# Nanobody substitutions against a Ferrimonas DUF2750 protein

The surface examined here belongs to a DUF2750 domain-containing protein from Ferrimonas. It combines strands, loops and a helical stretch, with many acidic side chains interspersed among aromatic and aliphatic ones. All structures and outcomes below reflect a prediction model's view of the interface, not laboratory measurement.

Target sequence: MINMNTVSDTVKRFVDATFEGRGFWGLTKGDEWVICDSAQFENADVLPLWSSESAAREHCVEEWEEYEVAMIPLEDFFEIWLNELNQDGVLIGCDWQLSLDGEEIDAMELAKLYQA

Starting nanobody: QVQLQESGGGLVQAGGSLRLSCAASGNNVDFRDMGWYRQAPGKERELVAGINSGGRTKYADSVKGRFTISRDNAKNTVYLQMNSLKPEDTAVYYCAVSLIRRGRISLLRWYWGQGTQVTVSS

Backbone model:
Amino acid sequence: MINMNTVSDTVKRFVDATFEGRGFWGLTKGDEWVICDSAQFENADVLPLWSSESAAREHCVEEWEEYEVAMIPLEDFFEIWLNELNQDGVLIGCDWQLSLDGEEIDAMELAKLYQA
Amino acid sequence: QVQLQESGGGLVQAGGSLRLSCAASGNNVDFRDMGWYRQAPGKERELVAGINSGGRTKYADSVKGRFTISRDNAKNTVYLQMNSLKPEDTAVYYCAVSLIRRGRISLLRWYWGQGTQVTVSS
């Protein structure tokens, strides 16, 4: 059981915004979603997601024209993505800034926050 | 685990040539995109050249006609032939490769080399 008192303000805002917006925004190339290294754990992967299209679009590198911003609907996240991410041990990056300073959370732990 | 080994950097006079190599290790993996980036002191890292698995290339405007990217898929190696070098080409050059994890969702991961110094003297 997650104690809400241990969840950072960034993650709380991310949960509220993605719930209200009914989805998550990520970076894609074609039908493939960008993941990167964890800042906290060696050999761990992170799927960076943003709570708004504009926030995600700030991370598109113009030299790589094939990068796009796409939405994962909230229902698809719970029905499809959670199982895949959990099986692969992929963490969620929450509204990361360009400095790569950001919150990382286990996908199943993040999902529990939407049940409150 | 993917590891990248860059080689071929060094000091060269303006007008000279260098050939960079980057060997990517990893059993039973098909790398999607490969490329070279550079970062000069006090500047942001910028794309120099990229090449996809089908051989389609892309270049920064500043290097078109002077640099040629190529890849050897059997060796998982990407090359950058740098001709007519200018002092402005002085930078640390990083190779980068991407790998696809396929499942019900497909995930694209980029791996970066540690960099090789290229210095072009005037």

Residues are numbered sequentially along each chain, not by an antibody numbering scheme. Each variant carried one substitution in the binder and was compared with the incumbent, the best design up to that point.

## Positions across the three CDRs

Ile105Trp enlarged a hydrophobic side chain in CDR3. The starting design had no reliable pose, so none of its residues had assignable contacts. With tryptophan introduced, binding was predicted to weaken. The pose remained uncertain, offering no structural explanation.

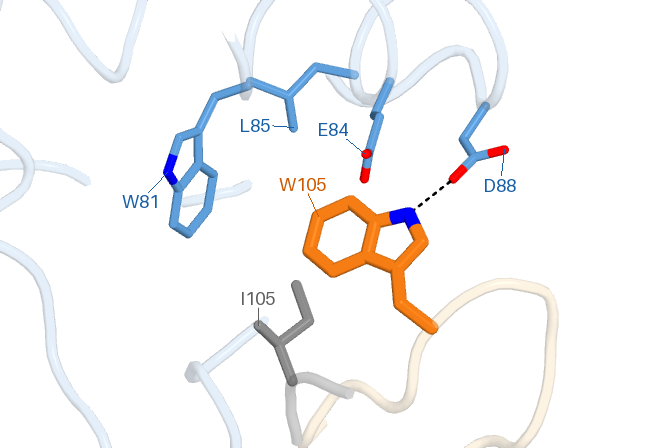
Ile105Trp with target Trp81, Glu84, Leu85 and Asp88, the old binder laid onto the new pose; in the close-ups the old side chain is gray, the new one orange and the target's residues blue. In every panel, a dashed line is a polar contact in that particular model; the discussion ignores those that don't recur across predictions.

Asp33Glu lengthened an acidic CDR1 side chain by one carbon. In the prediction, this variant looked like a wash. It preserved the charge and left the placement of the binder unresolved.

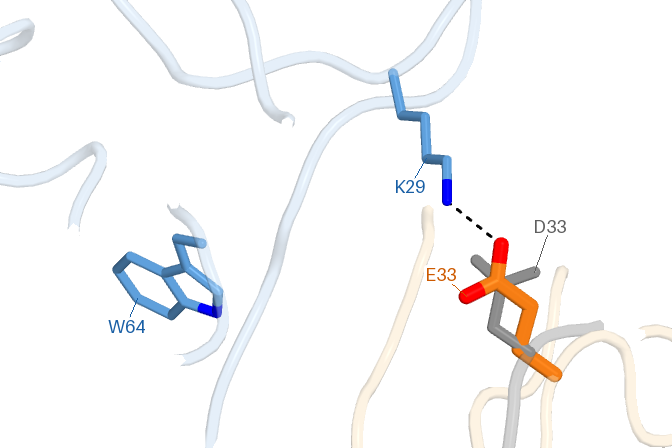
Asp33Glu with target Lys29 and Trp64.

Arg109Trp exchanged a positive CDR3 side chain for a large aromatic one. Binding was expected to decrease relative to the incumbent. Losing a positive charge may be costly against so acidic a target, but no dependable pose was available to support that inference.

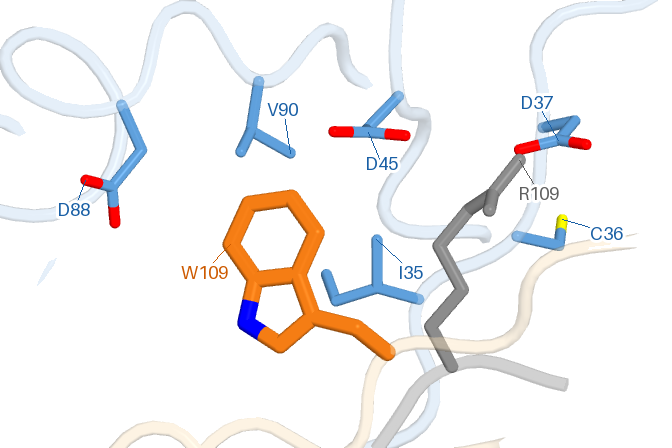
Arg109Trp with target Ile35, Cys36, Asp37, Asp45, Asp88 and Val90.

Gly50Val added a branched side chain in CDR2. The model showed steady binding, and the binder still had no well-defined position on the target.

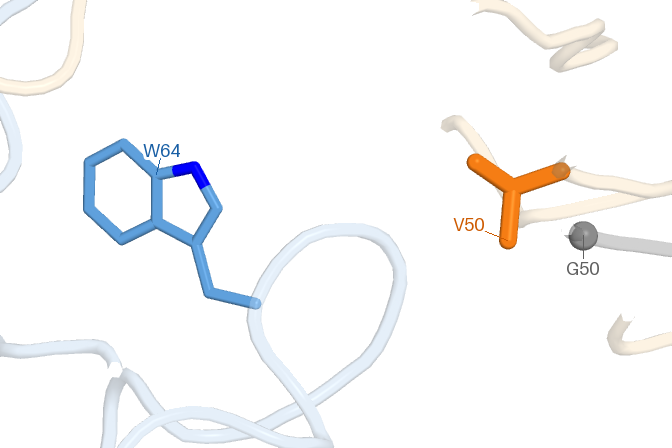
Gly50Val with target Trp64.

Asn52Ser shortened a polar residue, also in CDR2. With serine in place, predicted binding stayed about the same, and again no contacts could be assigned.

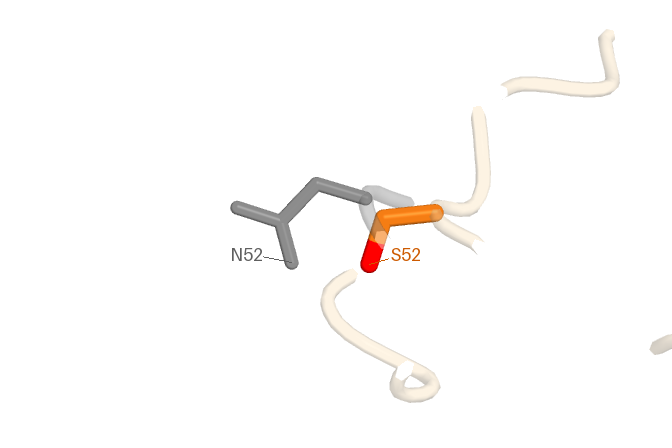
Asn52Ser, with no target residue close enough to be drawn.

Leu107Ile moved the branch point of a CDR3 side chain nearer the backbone. Computationally, it looked like a step backward. Without a trustworthy pose the cause was unclear, and the starting design remained the incumbent.

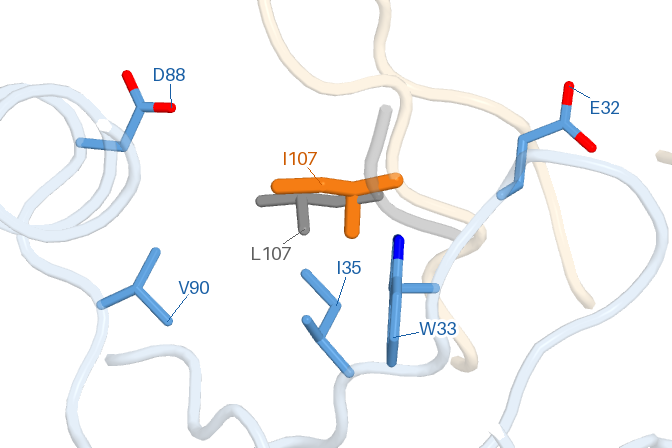
Leu107Ile with target Glu32, Trp33, Ile35, Asp88 and Val90.

## Charged and hydrophobic positions in CDR3

Arg109Lys replaced the guanidinium group of the arginine, whose partners were unknown, with a smaller amine. Binding was expected to increase greatly, and the variant became the incumbent. A well-defined pose emerged in which Lys109 lay against target Ile35, Cys36 and Asp37 and formed salt bridges with Asp37 and Asp45. Because arginine is also positive, charge alone could not explain the gain. The slimmer lysine probably fitted between these residues better than either arginine or tryptophan.

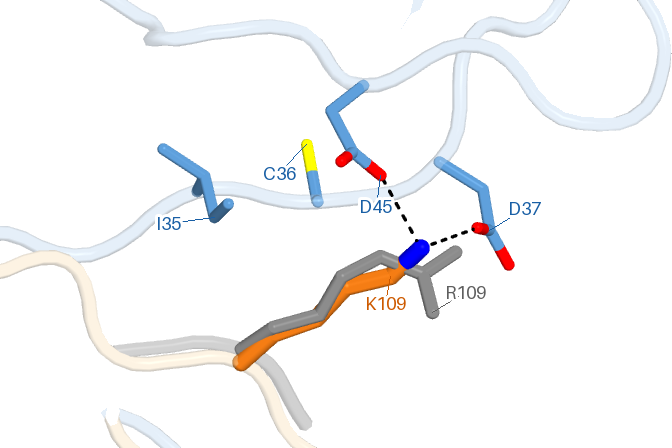
Arg109Lys with target Ile35, Cys36, Asp37 and Asp45.

Arg102Pro removed a CDR3 arginine that formed a salt bridge with target Glu32. The prediction showed looser binding. Proline made no lasting contact with the target. The missing bridge was one possible cause, and another was proline's ring, which restricts the backbone and removes its hydrogen-bond donor.

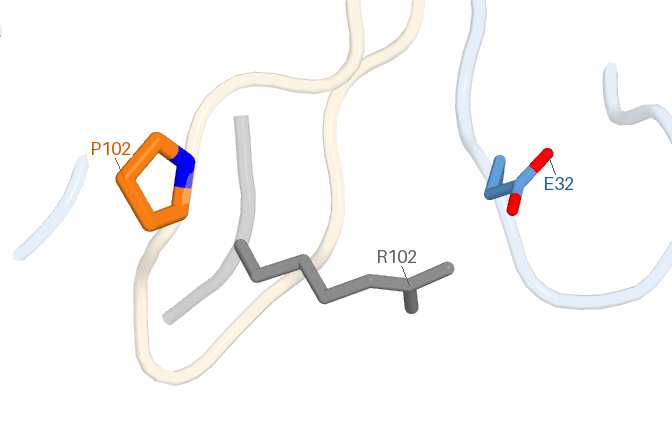
Arg102Pro with target Glu32.

Leu108Phe altered a CDR3 residue that rested against target Tyr67 and formed backbone-to-backbone hydrogen bonds with target Trp33 and Ile35. With phenylalanine introduced, binding was predicted to weaken. The new residue kept those interactions and also reached target Lys29, Glu32 and Val34. Elsewhere, binder Arg104 gained a hydrogen bond involving the backbone with target Glu84, while binder Arg102 lost its bridge to Glu32. The bulky ring may have shifted the loop at a cost that its wider contact did not repay.

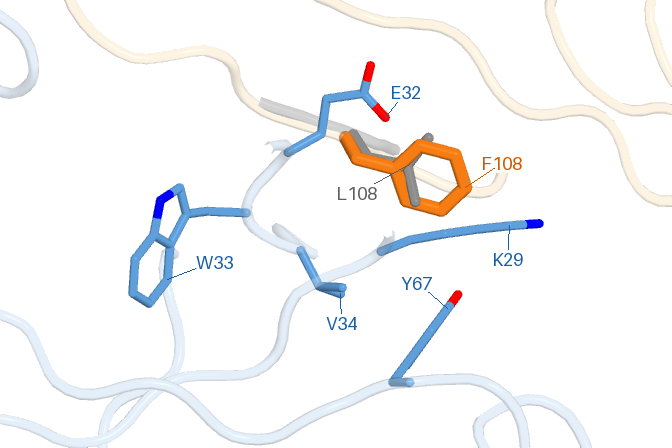
Leu108Phe with target Lys29, Glu32, Trp33, Val34 and Tyr67.

Leu108Ile changed the shape of the same leucine without changing its size. In the model this looked like an improvement, and it was carried forward with Lys109. Isoleucine retained the backbone bonds and the Tyr67 contact and added packing against target Glu32 and Val34, although binder Lys109 lost touch with Cys36. Side chains branched at the beta carbon favor an extended backbone, so isoleucine plausibly supported pairing with the target's strand while filling the adjacent space.

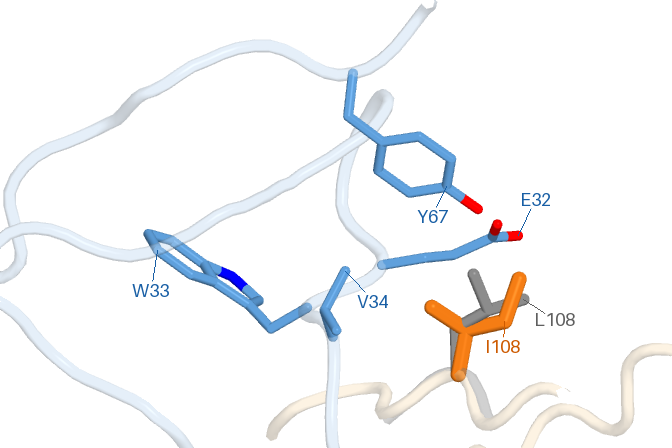
Leu108Ile with target Glu32, Trp33, Val34 and Tyr67.

## The base of CDR3 and CDR1

Leu99Val shortened a residue near the start of CDR3 that had no consistent target contact. Binding was expected to increase, and the substitution joined the incumbent. Valine made no consistent contact either, but binder Ile105 moved from target Leu85 to Ile80, and Lys109 regained Cys36. The effect was presumably indirect, arising from how the loop was supported at its base.

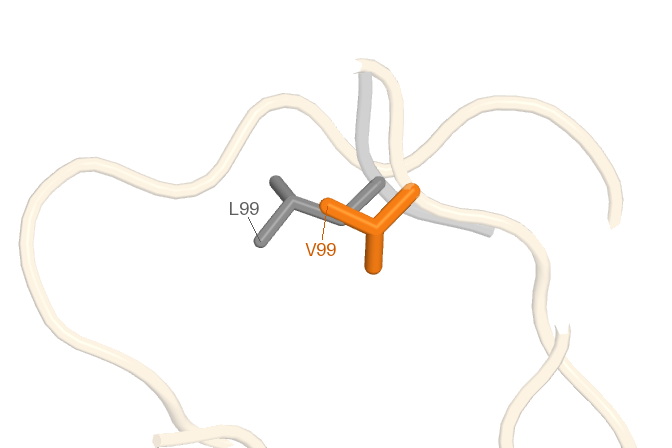
Leu99Val, with no target residue close enough to be drawn.

Asp33Thr neutralized the binder's CDR1 aspartate, which now formed a salt bridge with target Lys29. The model indicated looser binding, and the aspartate was retained. Threonine held no stable contact with the target. A negative charge therefore seemed useful here, consistent with the neutral result for glutamate, although that earlier comparison lacked a reliable pose.

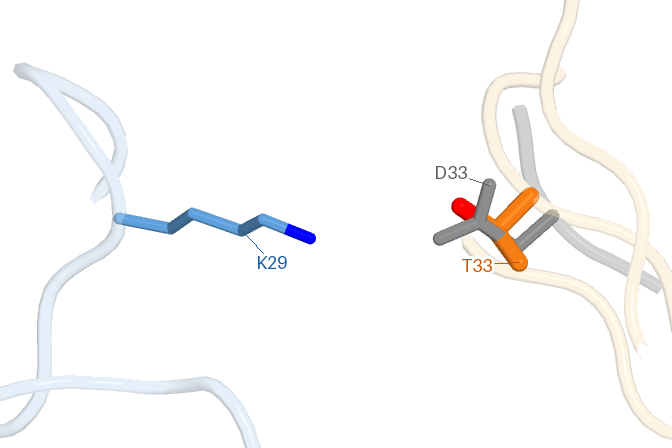
Asp33Thr with target Lys29.

Arg32Pro replaced the neighboring CDR1 arginine, which formed a salt bridge with target Glu32. With proline introduced, binding was predicted to improve, and this variant became the incumbent. Proline did not engage the target, so the contacts did not explain the gain. It may have stiffened CDR1 in a suitable shape, while the lost bridge may have been dispensable because binder Arg102 already paired with Glu32.

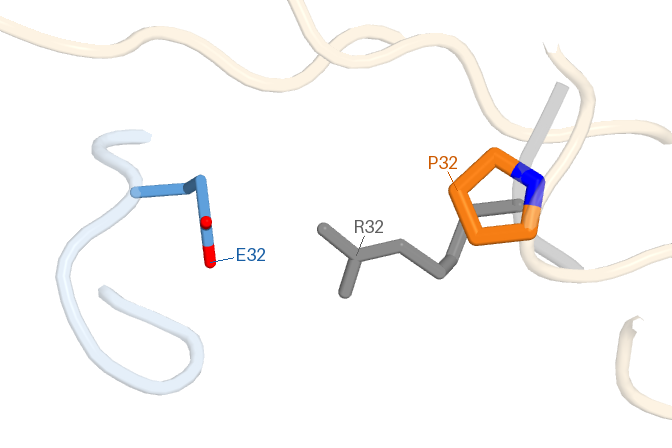
Arg32Pro with target Glu32.

## CDR3 beside the target's strand

Ile108Leu restored the original residue, now in the presence of Val99 and Pro32. The isoleucine had packed against target Glu32, Val34 and Tyr67 and paired its backbone with Trp33 and Ile35. In the prediction, the reversal looked like a large step backward. Leucine kept the backbone bonds and touched target Lys29 and Glu32, but it lost Val34 and Tyr67, and binder Trp110 no longer packed against Glu63. Together with the phenylalanine result, this suggested that the position depended on isoleucine's particular shape more than on hydrophobicity alone.

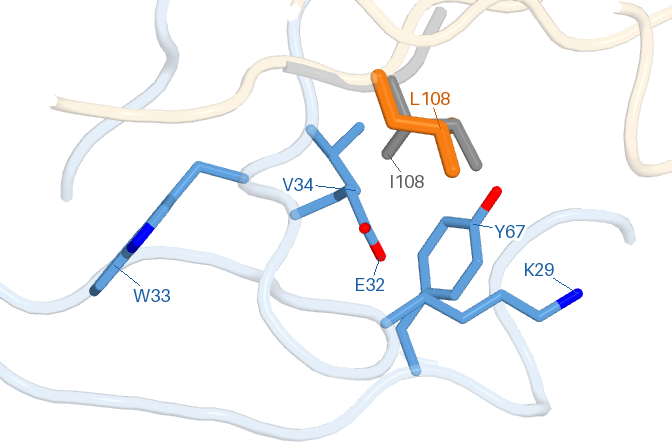
Ile108Leu with target Lys29, Glu32, Trp33, Val34 and Tyr67.

Ser106Asn enlarged a CDR3 residue that lay against target Glu32 and shared a backbone hydrogen bond with target Trp33. Binding was expected to stay level with the incumbent, which kept its serine. Asparagine preserved both interactions and added a hydrogen bond to target Asp31. That bond may have offered little over the hydrogen bonds to water it replaced.

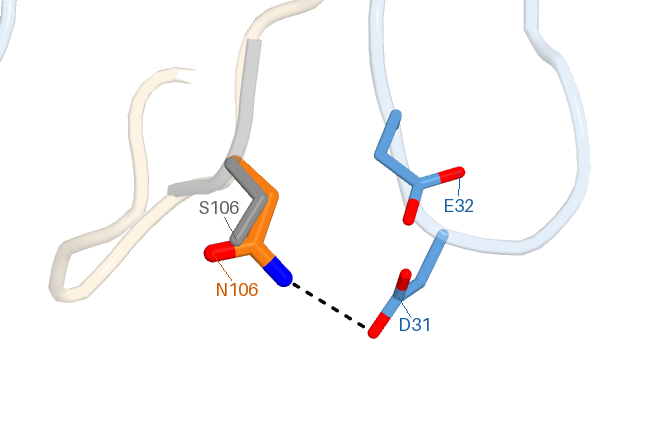
Ser106Asn with target Asp31 and Glu32.

Arg102Lys conserved the charge of the arginine bridging to target Glu32. The model showed steady binding, and arginine was retained. Lysine made no persistent target contact, so the bridge itself appeared to matter little. The earlier penalty for proline thus more likely came from its backbone constraint or from the loss of positive charge near an acidic surface.

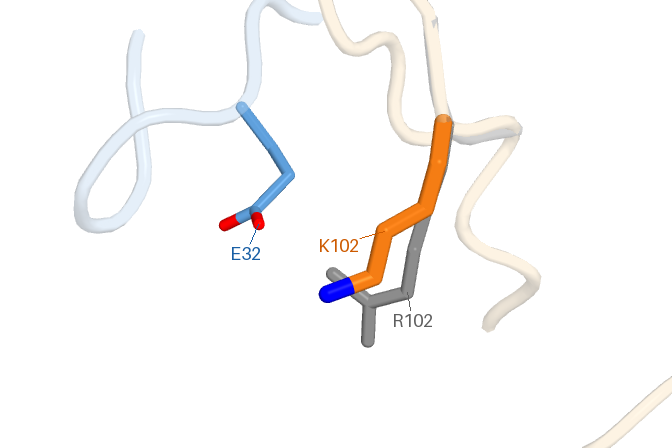
Arg102Lys with target Glu32.

Ile100Val trimmed a methyl group from a CDR3 residue in contact with target Glu32. With valine introduced, predicted binding stayed about the same, and the incumbent was unchanged. Valine still touched Glu32, and binder Arg102 gained a salt bridge with target Asp31. Either branched side chain apparently sufficed, and the extra ion pair brought no evident benefit.

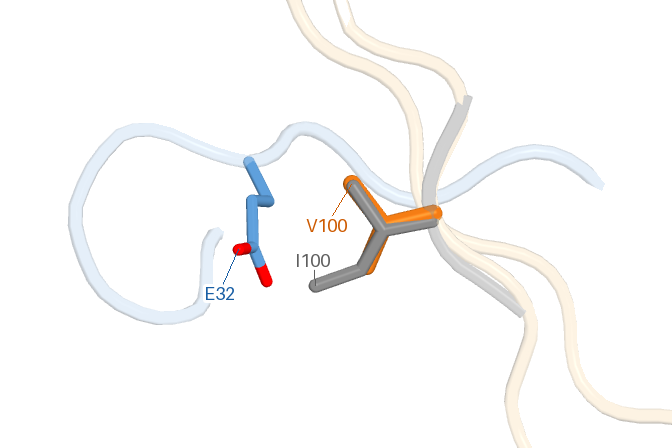
Ile100Val with target Glu32.

## The assembled interface

The best design was Arg32Pro + Leu99Val + Leu108Ile + Arg109Lys. Its predicted binding was far better than that of the starting nanobody, and its interface was modelled with confidence.

Final sequence: QVQLQESGGGLVQAGGSLRLSCAASGNNVDFPDMGWYRQAPGKERELVAGINSGGRTKYADSVKGRFTISRDNAKNTVYLQMNSLKPEDTAVYYCAVSVIRRGRISLIKWYWGQGTQVTVSS

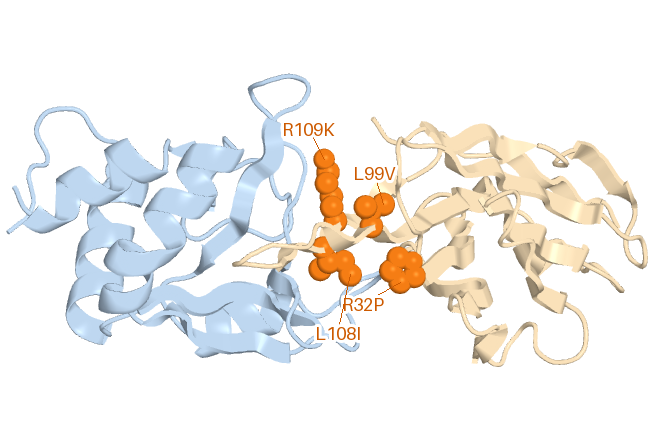
The final complex, with the target in pale blue, the binder in pale orange and the side chains that differ from the start as orange spheres.

The predictions favored a CDR3 that ran alongside the target's strand, with the backbones of binder Ser106 and Ile108 bonded to target Trp33 and that of Ile108 also to Ile35. The clearest side-chain preferences were isoleucine at 108, against target Glu32, Val34 and Tyr67, and lysine at 109, pairing with target Asp37 and Asp45. An acidic residue was favored at binder position 33, opposite target Lys29. Valine at 99 and proline at 32 were preferred despite making no steady contact, while positions 100, 102 and 106 tolerated conservative changes.

Further contacts surrounded this core, though their individual contributions were not established. Binder Arg104 and Ile105 covered the target's helix at Ile80, Trp81 and Glu84, and Leu107 rested on Ile35. Binder Tyr37, Trp110 and Trp112 gathered around target Glu63, with Trp110 also hydrogen-bonded to Tyr67. Binder Arg45, Lys58 and Arg101 formed salt bridges with target Glu62, Glu66 and Asp45, respectively, while binder Glu44 remained close to the like charge of Glu62.

The predictions disfavored leucine or phenylalanine at 108, arginine at 109, proline at 102 and threonine at 33. Tryptophan at 105 or 109 and isoleucine at 107 were also disfavored, though only before a reliable pose existed. Overall, they favored closely fitting side chains along the paired backbone and a well-placed lysine over added bulk or extra polar contacts.